A nanobody against a cyanobacterial plasmid stability protein

The binder covers a patch of β-strands and neighbouring helices on a putative plasmid stability protein from Cyanophyceae. The surface mixes hydrophobic side chains, charged groups and accessible backbone. All structures and binding effects described here are inferred by computation, not measured.

Target: MSYSVFLAPAAERQLKKLPNKVKAQIVPILKTLTDDPHPSGSAKLKGAEDLWKIRKGAYRVIYQIQDKKLTILVVNIAHRRDVYKDKS

Starting nanobody: DVQLVESGGGLVQPGGSLRLSCAASESISEFNTLAWYRQGPGEQRELVAVIGLFGSKIYADSVKGRFTISRDNAKNMVYLLMSNLRPEDTAVYYCNRFEGGPWGQGTQVTVSS

Structure prediction before any mutation:
């Protein structure tokens, strides 16, 4: 079963800003989601509807799964302590 | 700041085909989520197709099986191949980043016998 994977605008910008070394570690994780929306190390985000997370080092990927549409929307890729988006 | 310019629209008969083109002002890559939208007379703009990572594509139910989104990153182009066109496909078609910024002029597609 194959999932479609899309980056929301915030995730697109965040991925672009990552150091190349970190990007090279994150992109394979995103590709894994096409085949397995619940890879090892994934966990449901408590208190949030249909959101999941995967950590890689000091970074985490937050994504939404729409099983009926076989779609994953990546909503955030950020340093675990760098949650600037909703503070403005 | 990527500008996207649509072209390729025109007048076609029901059952006909058209290929729309979208030229980007800057390099695009697989990490850009790009989409086609359309707005019919008196209608709200609606999402038609999205292209994302790893060959991912999504289509509105109304166009599934008839339309194909694609891109050529080397040419900075996004395409919408429209087949088996119907009068209800008549609209101005827009290319943009998914949930992106300012809209371009669009390209008119008119399906009429």
């Amino acid at each position: 079963m194959s999932y479609s994977v899309f980056l929301a605008p915030a995730a697109e910008r965040q991925l672009k800003k990552l150091p190349n070394k970190v990007k090279a570690q994150i992109v394979p994780i995103l590709k894994t989601l096409t085949d397995d929306p619940h890879p090892s190390g994934s966990a449901k985000l408590k208190g949030a509807e249909d959101l999941w997370k995967i950590r890689k080092g000091a970074y985490r990927v937050i994504y939404q799964i729409q099983d009926k549409k076989l779609t994953i929307l990546v909503v955030n890729i950020a340093h675990r302590r760098d949650v600037y988006k909703d503070k403005s | 700041d990527v500008q996207l310019v649509e072209s390729g629209g025109g007048l076609v008969q029901p059952g006909g085909s058209l290929r729309l083109s979208c030229a980007a002002s800057e390099s695009i890559s697989e990490f850009n989520t790009l989409a086609w939208y359309r707005q019919g007379p008196g209608e709200q703009r609606e999402l038609v197709a999205v292209i994302g990572l790893f060959g991912s594509k999504i289509y509105a139910d109304s166009v599934k099986g008839r339309f194909t989104i694609s891109r050529d990153n080397a040419k900075n182009m996004v395409y919408l191949l429209m087949s088996n066109l119907r009068p209800e496909d008549t609209a101005v078609y827009y290319c943009n980043r998914f949930e992106g910024g300012p809209w371009g002029q669009g390209t008119q597609v008119t399906v009429s016998s």

Numbering runs sequentially along each chain, without an antibody scheme. Replacements are always in the nanobody, and each variant is compared with the reference, the best design so far.

The first variant combines Val50→Ala and Arg97→Phe. Val50 rests on the target's Phe6, and Arg97 forms a salt bridge with its Glu12. A large loss of affinity is predicted. No reliable complex emerges; reduced packing, the missing charge or both could be responsible.

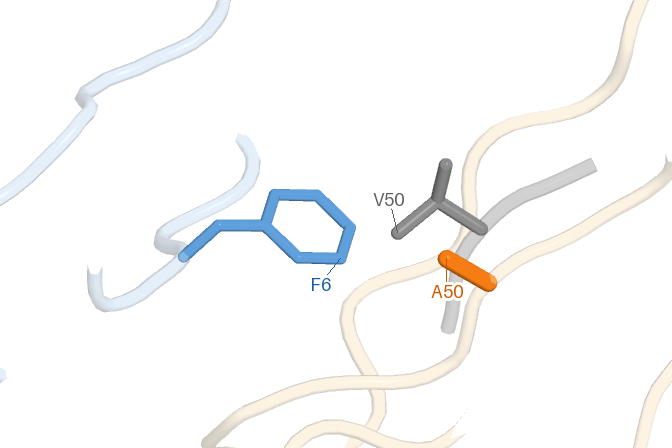
Val50→Ala beside Phe6, with the old side chain gray, the new one orange and target residues blue. These views use one predicted model apiece and draw its polar contacts as dashes; the text goes by what most predictions agree on, which may be fewer bonds.

Next come Phe31→Leu, Asn32→Ser and Ile58→Asn. On the target, Phe31 contacts Leu15 and Val27, Asn32 hydrogen-bonds to Glu12, and Ile58 lies against Phe6 and Thr71. The set is expected to enhance affinity and becomes the reference. Leu31 and Ser32 keep their predecessors' partners, while Asn58 stays on Phe6 and hydrogen-bonds to Ser4 and Thr71. The binder's Thr33 gains a backbone hydrogen bond to Glu12. The fit may be better overall, but this comparison cannot apportion credit.

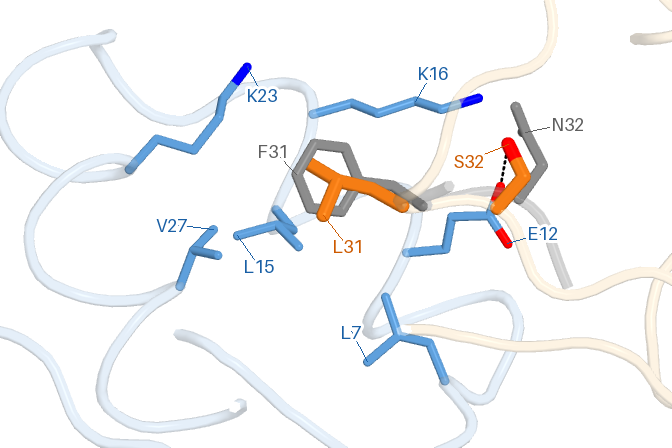
Phe31→Leu and Asn32→Ser near the target's Glu12, Leu15 and Val27.

Leu31→Phe, Ile51→Val and Phe54→Tyr are tried together. Leu31 meets the target's Leu15 and Val27, Ile51 grazes Phe6, and Phe54 spreads over Val5, Val27, Leu30, Lys31 and Thr34. Predicted affinity is lower. Positions 31 and 51 keep their partners, whereas Tyr54 hydrogen-bonds to the Val27 backbone and packs only on Leu30 and Lys31. That narrower packing may contribute, as may the loss of Thr33's bond to Glu12.

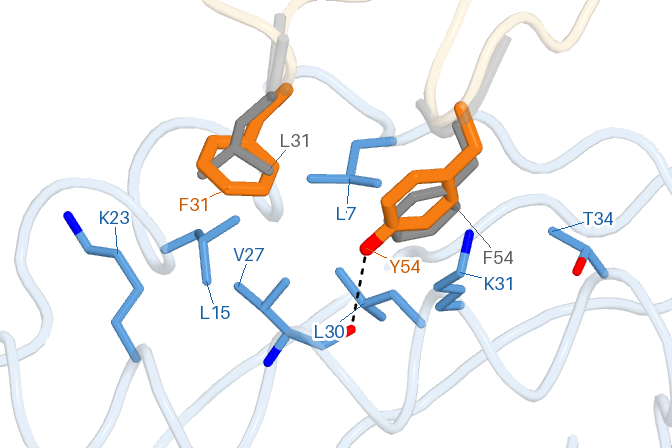
Phe54→Tyr and Leu31→Phe near the target's Leu15, Val27, Leu30 and Lys31.

Leu31→Gly removes the side chain lying on the target's Leu15 and Val27. The variant is predicted to bind more weakly. Glycine only skims Leu7 and Glu12, and the binder's Thr33 and Phe98 lose contacts with Glu12 and Leu73, respectively. Leucine probably both covers a hydrophobic patch and steadies CDR1.

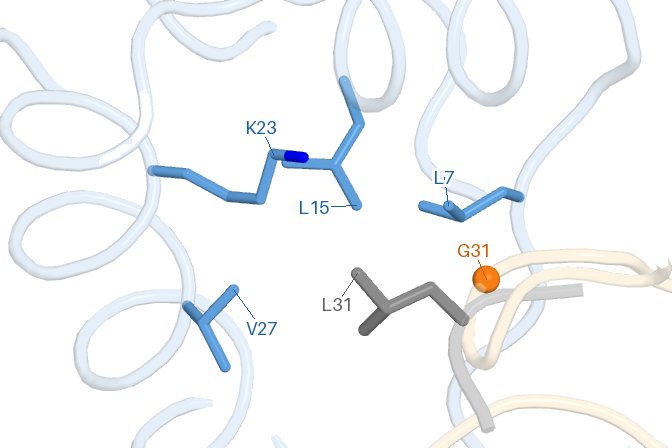
Leu31→Gly near the target's Leu7, Leu15 and Val27.

Val50→Pro alters a residue resting on the target's Phe6. It is predicted to be neutral, and the reference stands. Proline still meets the ring, so another compact, nonpolar side chain apparently serves here.

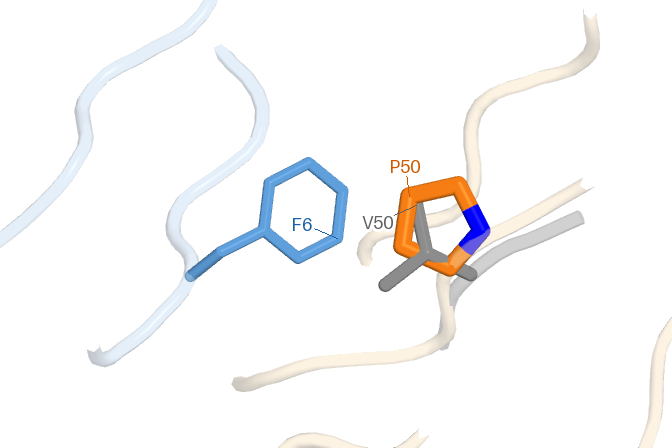
Val50→Pro beside the target's Phe6.

Leu53→Asp, Phe54→Pro and Ser56→Val all fall in CDR2. Leu53 pairs backbone to backbone with the target's Val5 and touches Leu7, Phe54 lies mainly on helical residues, and Ser56 sits along Ser4 to Phe6, hydrogen-bonding to the Val5 backbone. The combination is predicted to be strongly deleterious. No dependable binding geometry results, plausibly because hydrophobic packing and recognition of the strand are disturbed together.

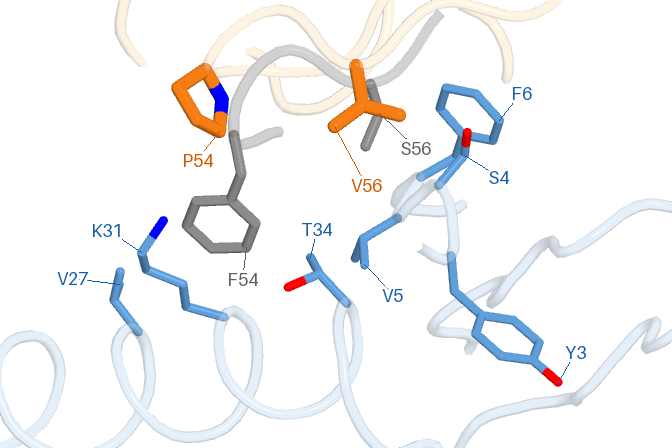
Phe54→Pro and Ser56→Val laid onto the reference pose, near the target's Val5, Phe6 and Val27.

Another variant pairs Lys57→Pro with Glu99→Leu. Lys57 brushes the target's Ser4 and Phe6, and Glu99 leans on Pro9. A loss of affinity is predicted. Both new residues make only glancing contact, and the binder's Ser56 gives up its Val5 hydrogen bond and Phe6 packing. Proline may distort that stretch of CDR2, though Leu99 could also be at fault.

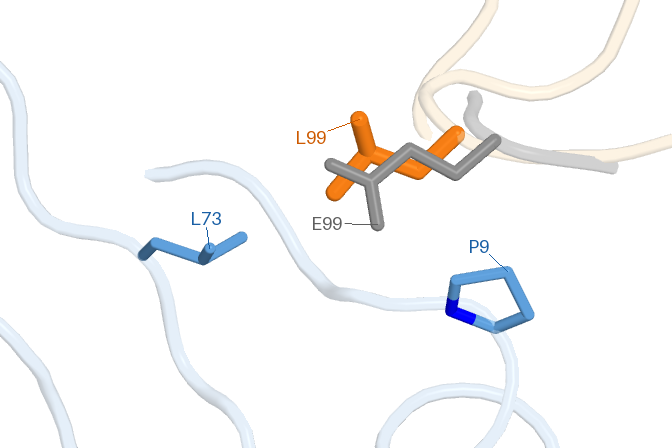
Glu99→Leu near the target's Pro9 and Leu73.

Asn58→Ile restores the starting residue in place of one that touches the target's Phe6 and hydrogen-bonds to Ser4 and Thr71. This is expected to reduce affinity. Isoleucine packs against Phe6 and Thr71, but a bulky, nonpolar group may suit this hydroxyl-lined spot poorly. Asn58 therefore probably contributed to the earlier predicted gain.

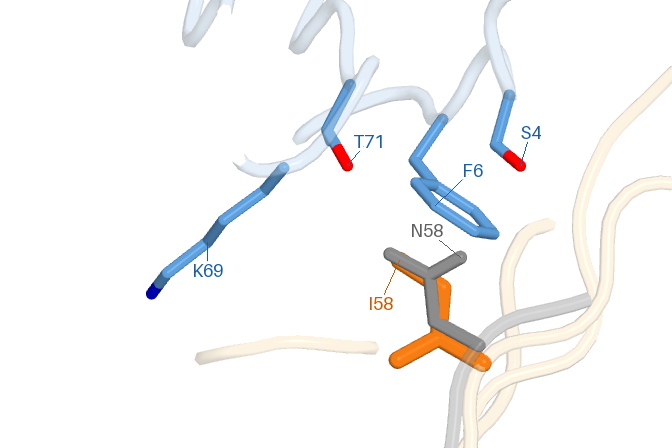
Asn58→Ile among the target's Ser4, Phe6 and Thr71.

Lys57→Ile changes a residue in marginal contact with the target's Ser4 and Phe6. The variant is predicted to bind more tightly and becomes the reference. Isoleucine touches the same residues just as lightly, so contacts do not explain the result. Its preference for an extended backbone might help.

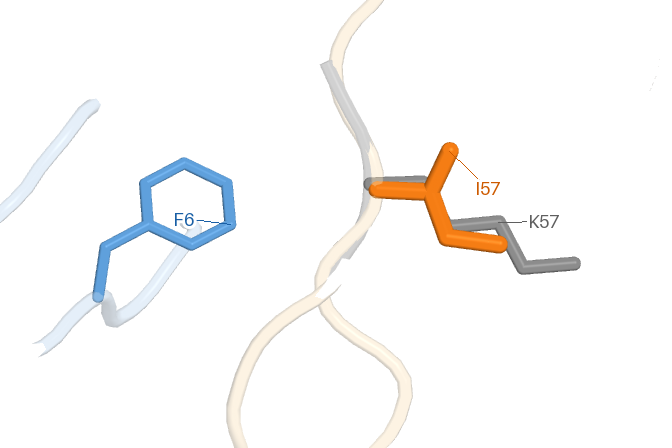
Lys57→Ile near the target's Phe6.

Asn58→Ser shortens the side chain that hydrogen-bonds to the target's Ser4 and Thr71. Predicted affinity is about the same, and Asn58 stays. Serine keeps the Phe6 contact without those bonds, suggesting that modest size and polarity matter more than the bonds themselves.

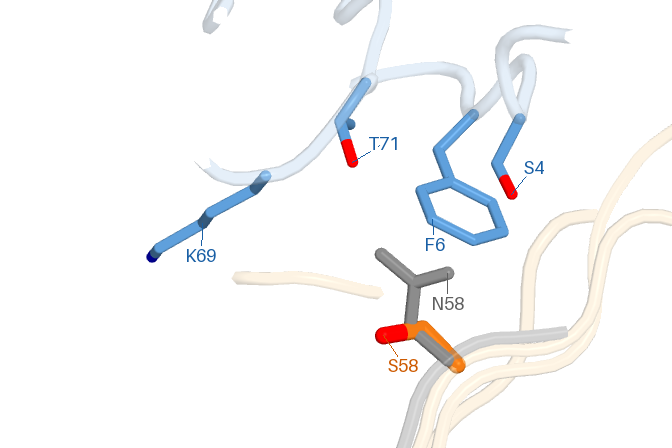
Asn58→Ser among the target's Ser4, Phe6 and Thr71.

Gly52→Asp, Arg97→Gln and Phe98→Ala follow as a set. Gly52 grazes the target's Val5 and Phe6, Arg97 here rests on Pro9 near the like-charged Arg13, and Phe98 covers Phe6 and Leu73. Predicted affinity is far lower. With no credible complex to inspect, crowding at position 52, lost aromatic packing and the missing arginine all remain possible causes.

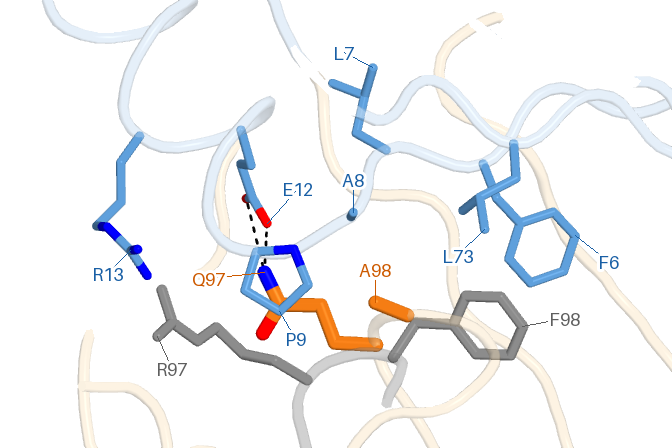
Phe98→Ala and Arg97→Gln near the target's Phe6, Pro9, Arg13 and Leu73.

Leu31→Phe returns alongside Thr33→Asn and Ser56→Thr. Leu31 contacts the target's Leu15 and Val27; Thr33 packs on Phe6 and Leu7 and hydrogen-bonds to Leu7 and Glu12; Ser56 bonds to the Val5 backbone. The set is expected to reduce affinity sharply. The binder finds no convincing placement. Since the starting design accommodates Phe31, suspicion falls more on positions 33 and 56, where hydrogen bonds to the target's backbone may demand an exact fit.

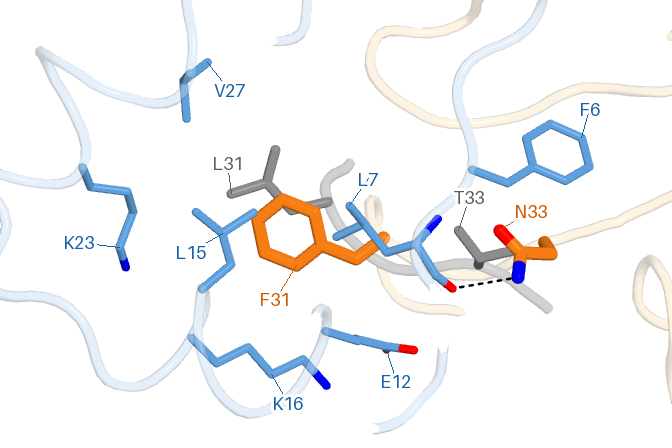
Leu31→Phe and Thr33→Asn near the target's Phe6, Leu7, Glu12 and Leu15.

Phe54→Asn exchanges the ring spanning the target's Val5, Val27, Leu30, Lys31 and Thr34 for an amide. It is predicted to be deleterious. Asparagine reaches only Thr34, with a hydrogen bond. The binder's Leu53 shifts from Leu7 toward Leu30, and its Glu30 forms a salt bridge with the target's Lys31, but these contacts apparently cannot replace the ring's broad nonpolar coverage.

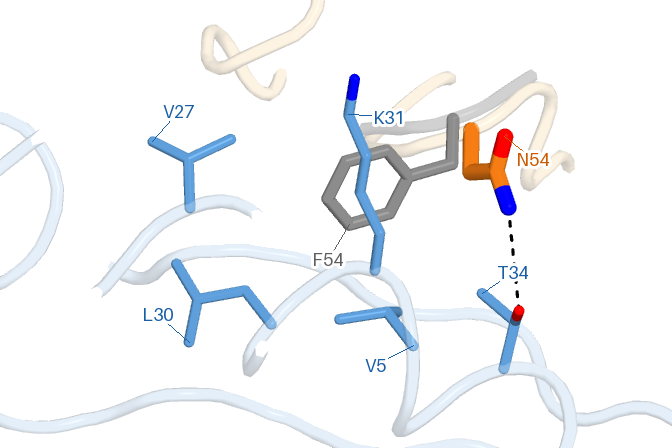
Phe54→Asn near the target's Val27, Leu30, Lys31 and Thr34.

Ser29→Asp is combined with Phe98→Tyr. Ser29 has no persistent partner, while Phe98 lies on the target's Phe6 and Leu73. Predicted affinity is higher, making this the reference. Asp29 forms a salt bridge with the target's Lys16, which also gains a hydrogen bond from the binder's Ser32, and Tyr98 preserves the aromatic packing. Engaging the lysine is a plausible reason, although neither replacement is tested alone.

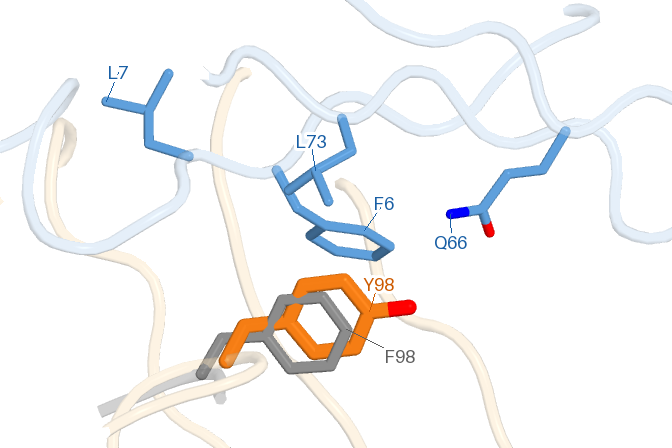
Phe98→Tyr near the target's Phe6, Gln66 and Leu73.

Ser56→Tyr and Arg97→Pro affect different loops. Ser56 hydrogen-bonds to the target's Val5 backbone, and Arg97 touches Pro9 and pairs with Glu12. The variant is predicted to bind much more weakly. No trustworthy pose is found; tyrosine may be too large beside the strand, and proline both removes the charge and constrains CDR3.

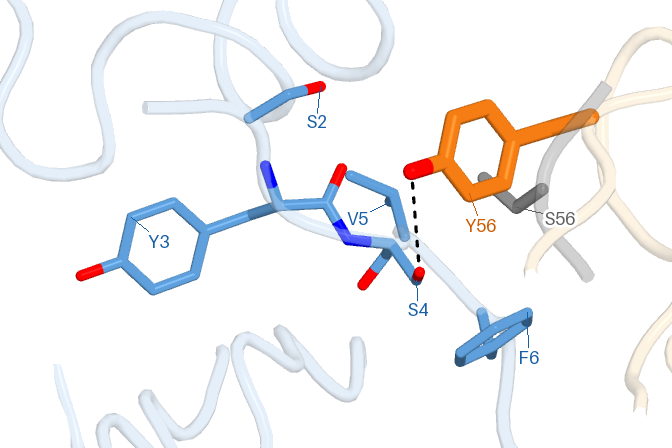
Ser56→Tyr beside the target's Ser2 to Phe6.

Leu31→Asp and Leu53→Lys replace leucines that contact the target's Leu15 and Leu7, respectively. The predicted loss is large. The complex cannot be modelled reliably, perhaps because burying charges against these hydrophobic residues is costly.

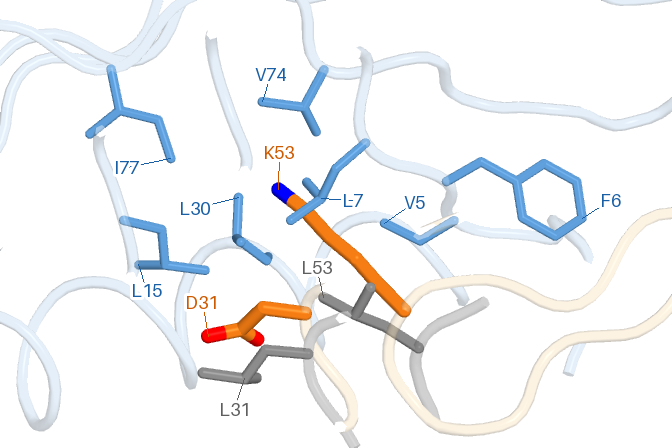
Leu31→Asp and Leu53→Lys laid onto the reference pose, near the target's Val5, Leu7 and Leu15.

The best design carries Ser29→Asp, Phe31→Leu, Asn32→Ser, Lys57→Ile, Ile58→Asn and Phe98→Tyr. Its interface is modelled with confidence, and it is predicted to bind far more tightly than the starting nanobody.

Final nanobody: DVQLVESGGGLVQPGGSLRLSCAASESIDELSTLAWYRQGPGEQRELVAVIGLFGSINYADSVKGRFTISRDNAKNMVYLLMSNLRPEDTAVYYCNRYEGGPWGQGTQVTVSS

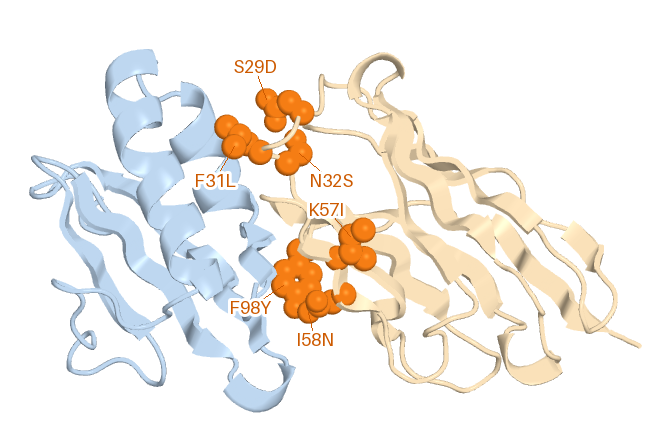
The final complex, with the target pale blue, the binder pale orange and side chains that differ from the start as orange spheres.

The predictions favor a binder that grips the target's backbone at Val5 and Leu7 through Leu53, Ser56 and Thr33, and surrounds Phe6 with a compact nonpolar residue at 50, a small polar one at 58 and an aromatic ring at 98. The hydrophobic helical surface prefers leucine at 31 and phenylalanine at 54, and isoleucine is preferred to lysine at the peripheral position 57. The best design also matches the target's charges, with Asp29 facing Lys16, Arg97 facing Glu12 and Ser32 bonding to both.

The clearest things to avoid are glycine at 31, a small polar residue at 54 and isoleucine at 58. On evidence from combined replacements only, the predictions also discourage charges at 31, 52 or 53, larger side chains at 33 or 56, proline at 54 or 57, and removal of Arg97 or the ring at 98.